# Substitutions in a nanobody directed at a Barstar family protein

The target was a Barstar family protein from Streptosporangiaceae.

Target sequence: MLSRFVRAPRTVGVAAAIAEVKERGATPHLLDGAEMVTSAAAFEAIARALDFPEGFGHCLDSLYDHLTDLSWLSPGEHVLIWSKPSVLRKSDATSYDGLGSALSDAATDGTKGEATLTVIMLDN

Starting nanobody (numbered sequentially): QVQLQESGGGLVQAGGSLRLSCTTSGRSIKEFANSWFRQAPGEEREFVGAIAPLLFSTDYADSVKGRFTISRDNAKNTFYLQMNSLKTEDTAVYYCAAAEGLPSRSEDDYDYWGQGTQVTVSS

Backbone model:
Amino acid sequence: MLSRFVRAPRTVGVAAAIAEVKERGATPHLLDGAEMVTSAAAFEAIARALDFPEGFGHCLDSLYDHLTDLSWLSPGEHVLIWSKPSVLRKSDATSYDGLGSALSDAATDGTKGEATLTVIMLDN
Amino acid sequence: QVQLQESGGGLVQAGGSLRLSCTTSGRSIKEFANSWFRQAPGEEREFVGAIAPLLFSTDYADSVKGRFTISRDNAKNTFYLQMNSLKTEDTAVYYCAAAEGLPSRSEDDYDYWGQGTQVTVSS
């Protein structure tokens, strides 16, 4: 049925993705890949994009725990839009792979609360 | 070189069901918003429904809401219109369409069109 981790075709950019998210009544969160040149920068960018509370451990296990919790966000669907993911893929492929896996697993596994996560990875 | 081809049209009794298919060739269906339009004799072409490319959100004309469902199978490069509880006023030529942007209710926003398939609902 509906996948909660979507890889966008090259023809769909940030503006179109945001518009589609809003049209379905979901909350868009922009993850700006241009800033994500290292593992540390990537964790900081995700934490900002999803408004992580204090105590985020800046590791994949802590990331997964937060992504499957989301209790601090408003009820409803939250969509993380990862723009320019190639920046991390080129600068730190291991972190790119780990981050992608954590996002995909968390989106698939879901949360127990009223906030849910969907991830769109752009090809820009 | 994008081509769309409808199939599945035909004659059906009122209250019945019919499923239309639209197969896309040349490019991947996931690049597009997809839509169905229809045109009854002597009428303007009208919007039936659309499906968005990323999250598959659907939009339907009020006249078909609750009876028609659009779905998409990216692996088969095909999208569908499931028509249930058909009425005689659903009789029309049905067209599939694709756009490289957002889904729209306006036919002018669609870049690629199929040739149409006839659906006839008898009482």

All structures and binding effects described here, however plausible, were computed rather than measured.

## 1. R27→L

Nanobody R27, in CDR1, only grazed target loop residue T11. The leucine variant ranked worse than the starting sequence, which remained the parent. It could not be placed reliably on the target, and so marginal a contact does not explain the loss.

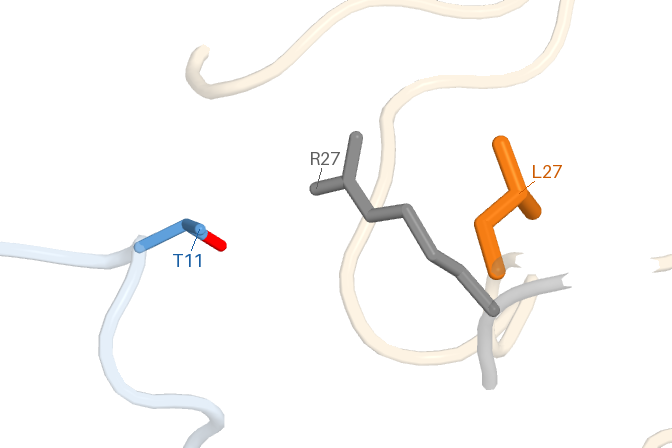
R27→L beside target T11, with the old side chain in gray, the new one in orange and target residues in blue. Throughout, dashed lines are the polar contacts of just the one model drawn; the text goes by what most predictions agree on, which may be fewer bonds.

## 2. S57→W

In CDR2, S57 formed a hydrogen bond with R24 of the target helix. Tryptophan underperformed in silico and was dropped. No dependable binding mode emerged, possibly because the bulky ring sacrificed that bond and crowded the helix.

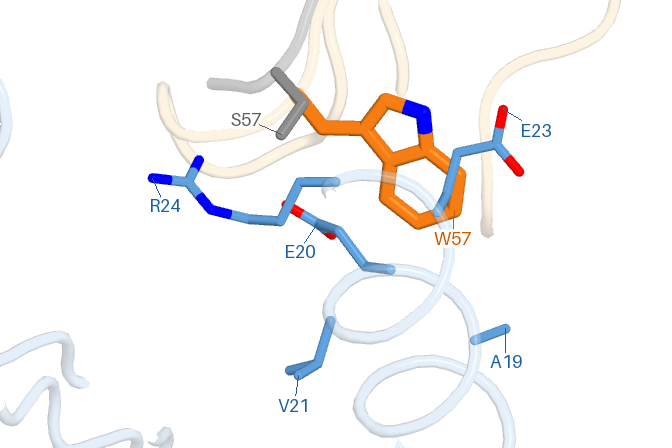
S57→W overlaid on the parent pose, near target E20, E23 and R24.

## 3. K30→N + S57→D

K30 in CDR1 brushed target P9, while nanobody S57 hydrogen-bonded to target R24. The pair gave a predicted gain and entered the parent sequence.

N30 rested against target P9, and D57 formed a salt bridge with target R24 despite lying near the like-charged E20. Nanobody P53 and L102 gained contact with target E20 and E23, respectively, while nanobody L54 and L55 lost target I120 and V21. Charge pairing plausibly helped, but this round did not separate the two substitutions.

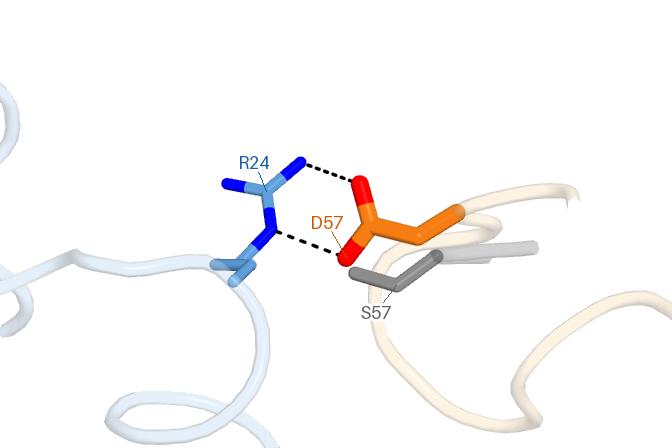
S57→D with target R24.

## 4. L55→G + D57→S

L55 in CDR2 lay against target E20, R24 and I120 and made a backbone hydrogen bond to E20; nanobody D57 paired with target R24. Predicted affinity decreased sharply, and neither substitution was kept. The modelled complex became uncertain. Removing both a hydrophobic side chain and a salt bridge could account for this, in unknown proportions.

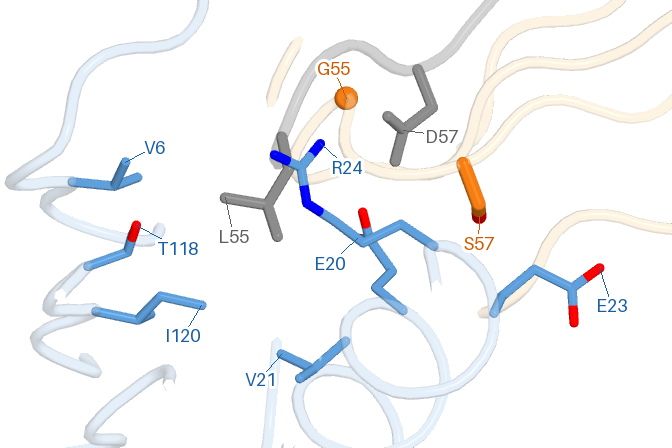
L55→G + D57→S among target residues including E20, R24 and I120.

## 5. L54→F

L54 in CDR2 nestled among target A8, V12, A17 and E20, with a backbone hydrogen bond to E20. Phenylalanine ranked far worse than the parent sequence and yielded no reliable placement. This largely nonpolar site between loop and helix may be too tight for a rigid aromatic ring.

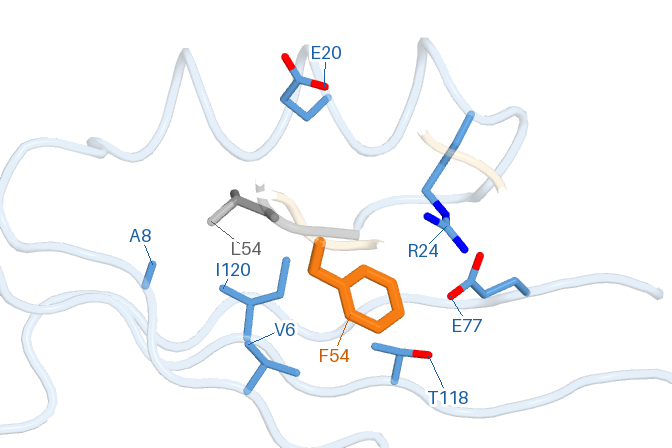
L54→F with target residues including A8, E20 and I120.

## 6. A99→R

A99 in CDR3 had no persistent contact with the target. The arginine variant outperformed the parent sequence in silico and replaced it. R99 made no lasting contact either, so the interface does not explain the gain; an indirect effect on CDR3 conformation is one possibility.

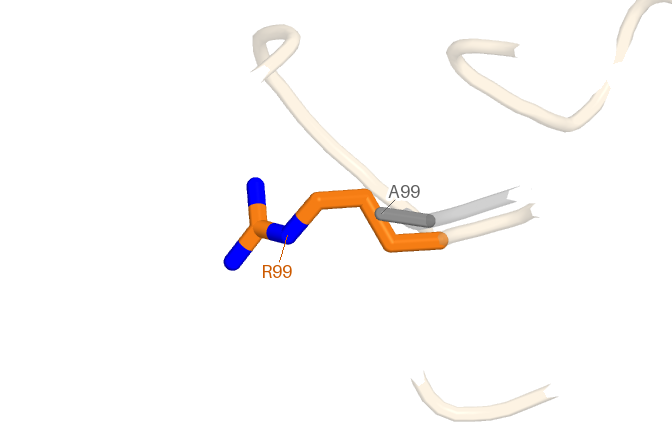
A99→R, with no target residue near enough to draw.

## 7. D57→Y

Nanobody D57 leaned on target R24 and formed a salt bridge with it. Tyrosine brought a large predicted loss and was rejected. The variant had no well-defined position on the target, perhaps because a large neutral ring, as in round 2, was a poor substitute for a small polar partner to the arginine.

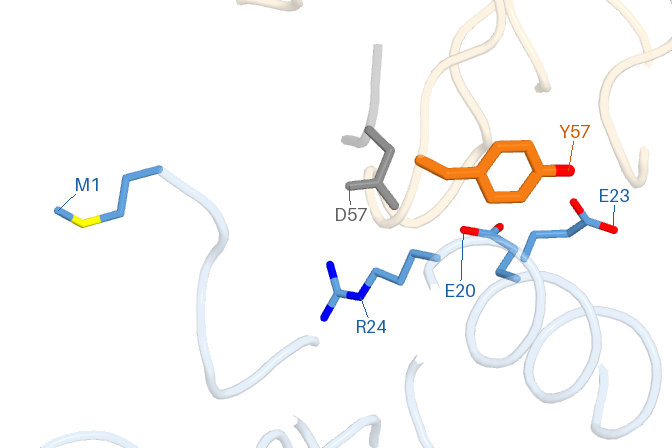
D57→Y near target E20, E23 and R24.

## 8. N30→M + L55→W

Nanobody N30 contacted target P9, and nanobody L55 met target E20 and R24, with its backbone bonded to E20. Together the substitutions were expected to hurt greatly, so the parent sequence stood. No trustworthy complex was obtained. Tryptophan may have been too large to fit beside the helix, although methionine could also have contributed.

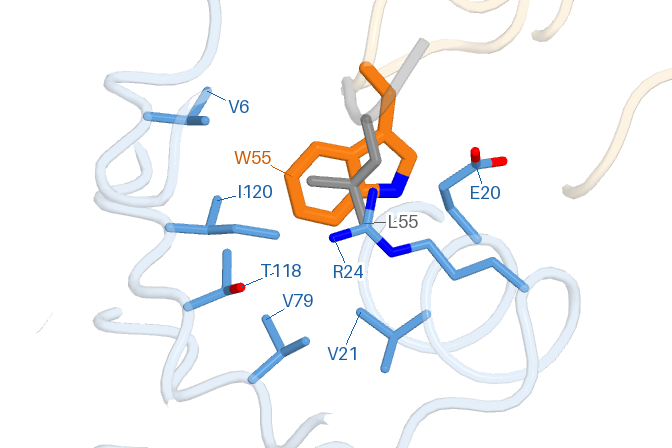
L55→W among target residues including E20, V21, R24 and I120.

## 9. D57→A

This substitution removed the nanobody carboxylate that paired with target R24. The variant ranked far worse and was discarded. A57 merely skimmed target E23, and nanobody L102 lost its contact with that residue, although nanobody L54 and L55 regained target I120 and V21. Because alanine adds no bulk, the result points to the salt bridge itself as valuable.

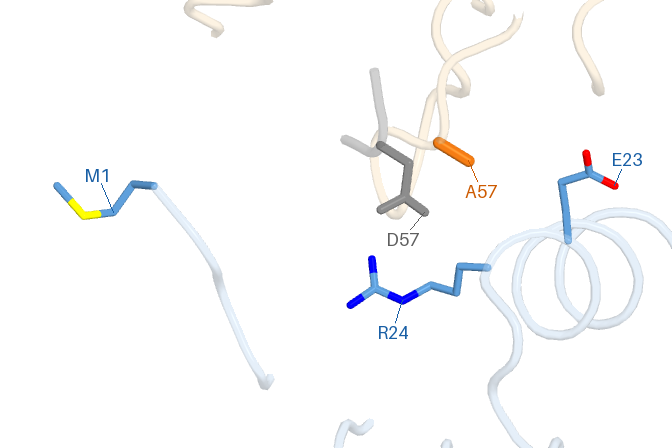
D57→A with target M1, E23 and R24.

## 10. A52→H

A52 in CDR2 sat directly against target E20. Histidine underperformed the parent sequence by a wide margin in silico, and its binding geometry was unresolved. A space suited to a methyl group probably could not admit an imidazole without displacing the neighboring CDR2 backbone.

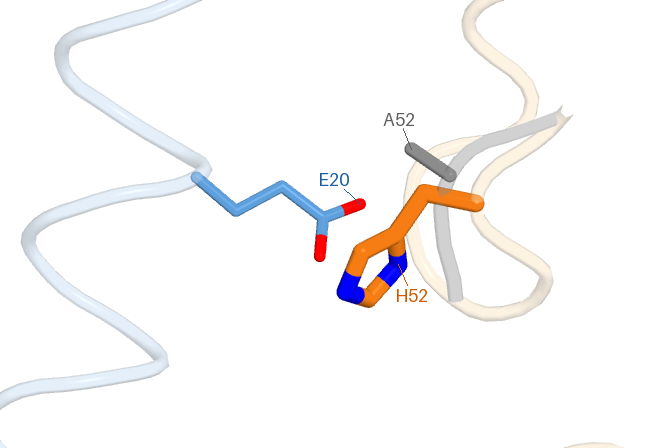
A52→H overlaid on the parent pose, beside target E20.

## 11. F56→G

F56 in CDR2 made only glancing contact with target E20. Glycine produced a large predicted gain and was carried into the parent sequence. G56 remained just as peripheral, but nanobody L54 now reached target I120 and nanobody L55 reached target V21. Removing the ring, or adding backbone freedom, may have let both leucines settle more deeply between the target's helix and strand.

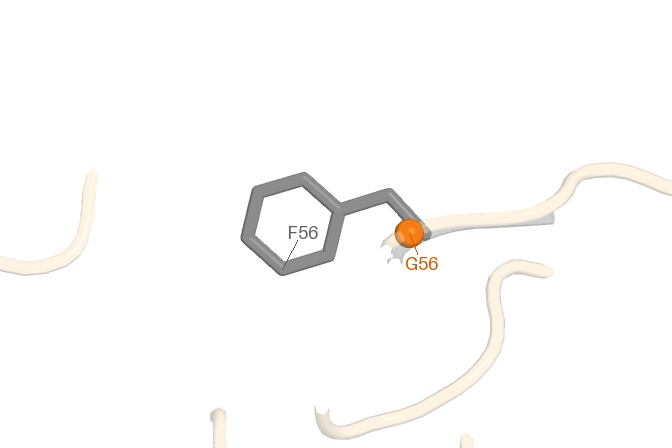
F56→G, with no target residue close enough to be shown.

## 12. L55→H

Nanobody L55 now contacted target E20, V21, R24 and I120 and retained its backbone hydrogen bond to E20. With histidine, predicted affinity fell steeply, so leucine stayed. The variant lacked a credible bound arrangement, suggesting that a flat, polar ring suited the valine and isoleucine surface poorly.

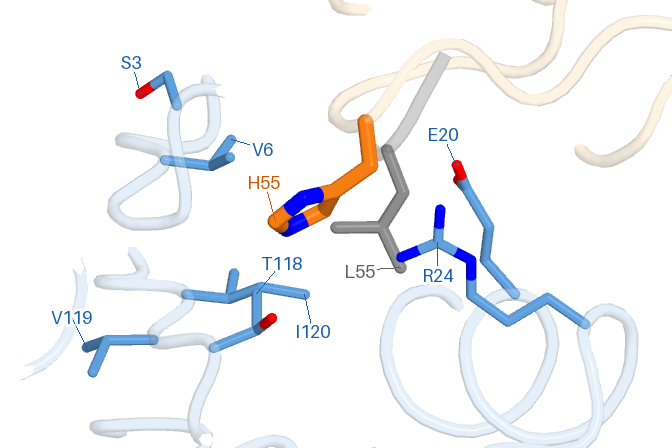
L55→H overlaid on the parent pose, near target V6, E20, R24 and I120.

## 13. E31→D

E31 in CDR1 lay along target P9 and T11 and hydrogen-bonded to T11. Aspartate ranked far worse and was not retained. D31 still touched and bonded to target T11 but no longer met P9, and nanobody L54 lost target I120. Since the charge was unchanged, glutamate's extra methylene probably supplied needed reach and packing.

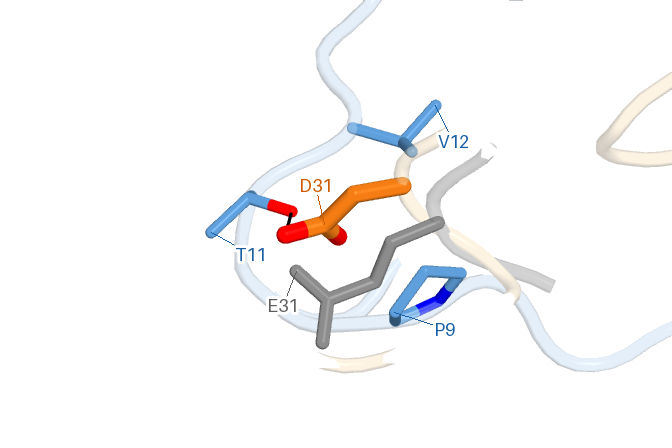
E31→D with target P9, T11 and V12.

## 14. L55→I

Nanobody L55, seated against target E20, V21, R24 and I120, was exchanged for its isomer. The result was a large predicted loss, leaving the parent sequence unchanged. The complex could not be modelled with confidence. Isoleucine is similarly hydrophobic but branches closer to the backbone, so the site appears to select for shape as well.

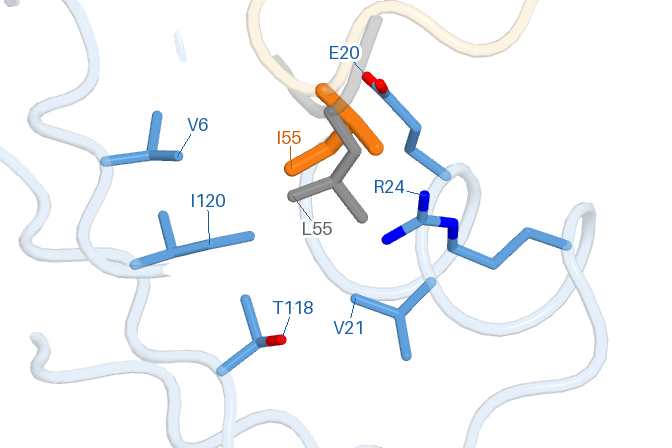
L55→I overlaid on the parent pose, near target E20, V21, R24 and I120.

## 15. L55→K

Lysine replaced the same nanobody leucine, which spanned the target helix and strand residue I120. It was expected to hurt severely and was set aside. No convincing placement was found. Any attraction to target E20 was presumably outweighed by putting a positive charge near target R24 and the nonpolar V21 and I120.

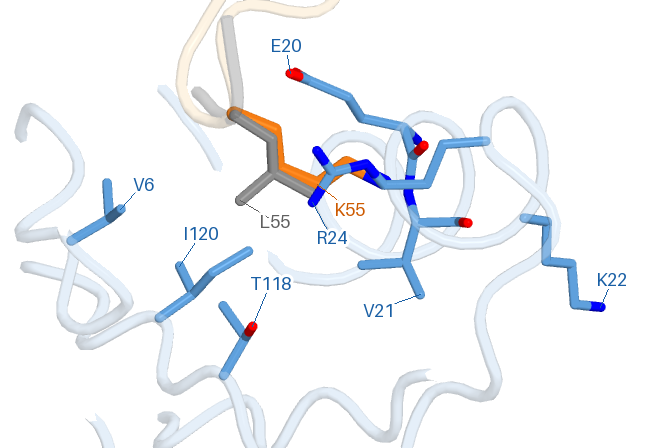
L55→K overlaid on the parent pose, near target E20, V21, R24 and I120.

## 16. P53→H

P53 in CDR2 pressed against target E20. Histidine ranked far below the parent sequence. H53 only brushed target V12 and E20, while nanobody A52, L54 and L55 lost contact with target E20, I120 and V21, respectively. These scattered losses suggest that proline's constrained ring had held the loop in a favorable shape.

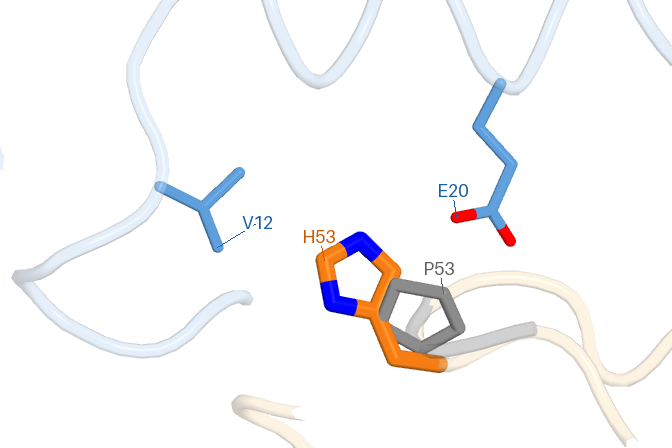
P53→H with target V12 and E20.

## 17. L102→W

L102 in CDR3 rested on target helix residues E20 and E23. Predicted affinity was essentially unchanged with tryptophan, and the parent sequence was kept. W102 preserved both contacts and added target R24. Nanobody L55 gained target V6 but lost packing against E20 and V21, and nanobody A52 also parted from target E20. The added surface may have been offset by poorer seating of CDR2.

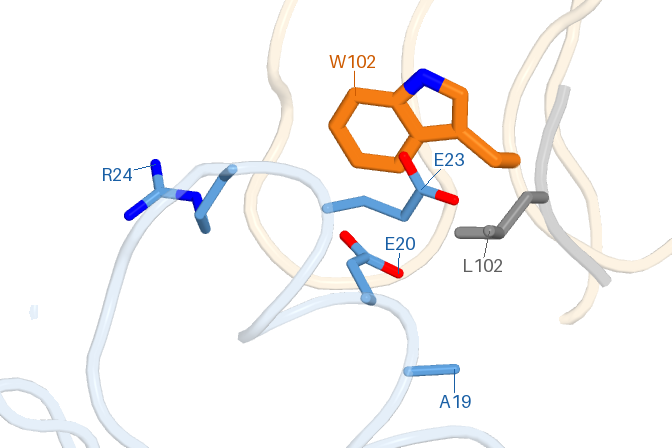
L102→W with target A19, E20, E23 and R24.

## 18. L55→E

Glutamate replaced nanobody L55, which touched target E20, V21, R24 and I120. The variant underperformed heavily in silico and was not adopted. Its orientation on the target was uncertain. Although glutamate might pair with target R24, it would probably bury a charge against nonpolar residues and repel target E20.

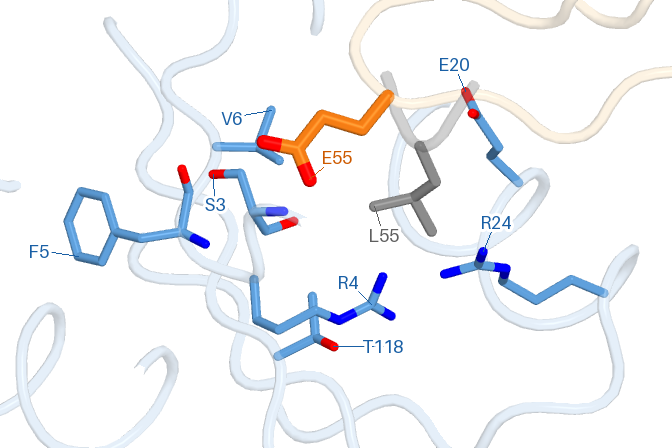
L55→E overlaid on the parent pose, near target V6, E20, R24 and T118.

## Final design and predicted preferences

The best design was that of round 11, carrying K30→N + F56→G + S57→D + A99→R. It ranked far better than the starting nanobody, and its interface was predicted with confidence.

Final sequence: QVQLQESGGGLVQAGGSLRLSCTTSGRSINEFANSWFRQAPGEEREFVGAIAPLLGDTDYADSVKGRFTISRDNAKNTFYLQMNSLKTEDTAVYYCAAREGLPSRSEDDYDYWGQGTQVTVSS

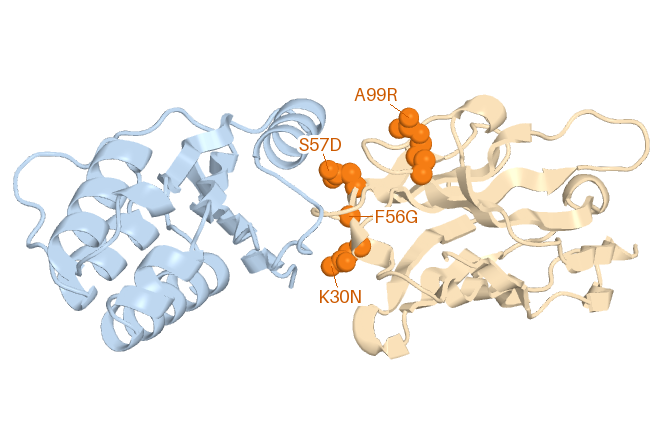
The final complex, with the target in pale blue, the nanobody in pale orange and side chains that differ from the start as orange spheres.

The predictions favored an interface carried by CDR2. Nanobody L54 and L55 covered a nonpolar patch formed by target A8, V12, A17, V21 and I120, while their backbones hydrogen-bonded to target E20. Around these leucines, the preferred nanobody residues were a small alanine at 52, proline at 53, glycine at 56 and aspartate at 57 to pair with target R24.

In CDR1, the predictions favored the longer glutamate at 31, against target P9 and T11; the neighboring N30 also touched P9 but was never tested alone. In CDR3, arginine was preferred at 99 without steady target contact, and position 102 accepted leucine or tryptophan against the helix.

The predictions argued against larger rings at nanobody positions 52 to 54, charged, aromatic or β-branched residues at 55, alanine or aromatics at 57, a shorter acid at 31 and leucine at 27.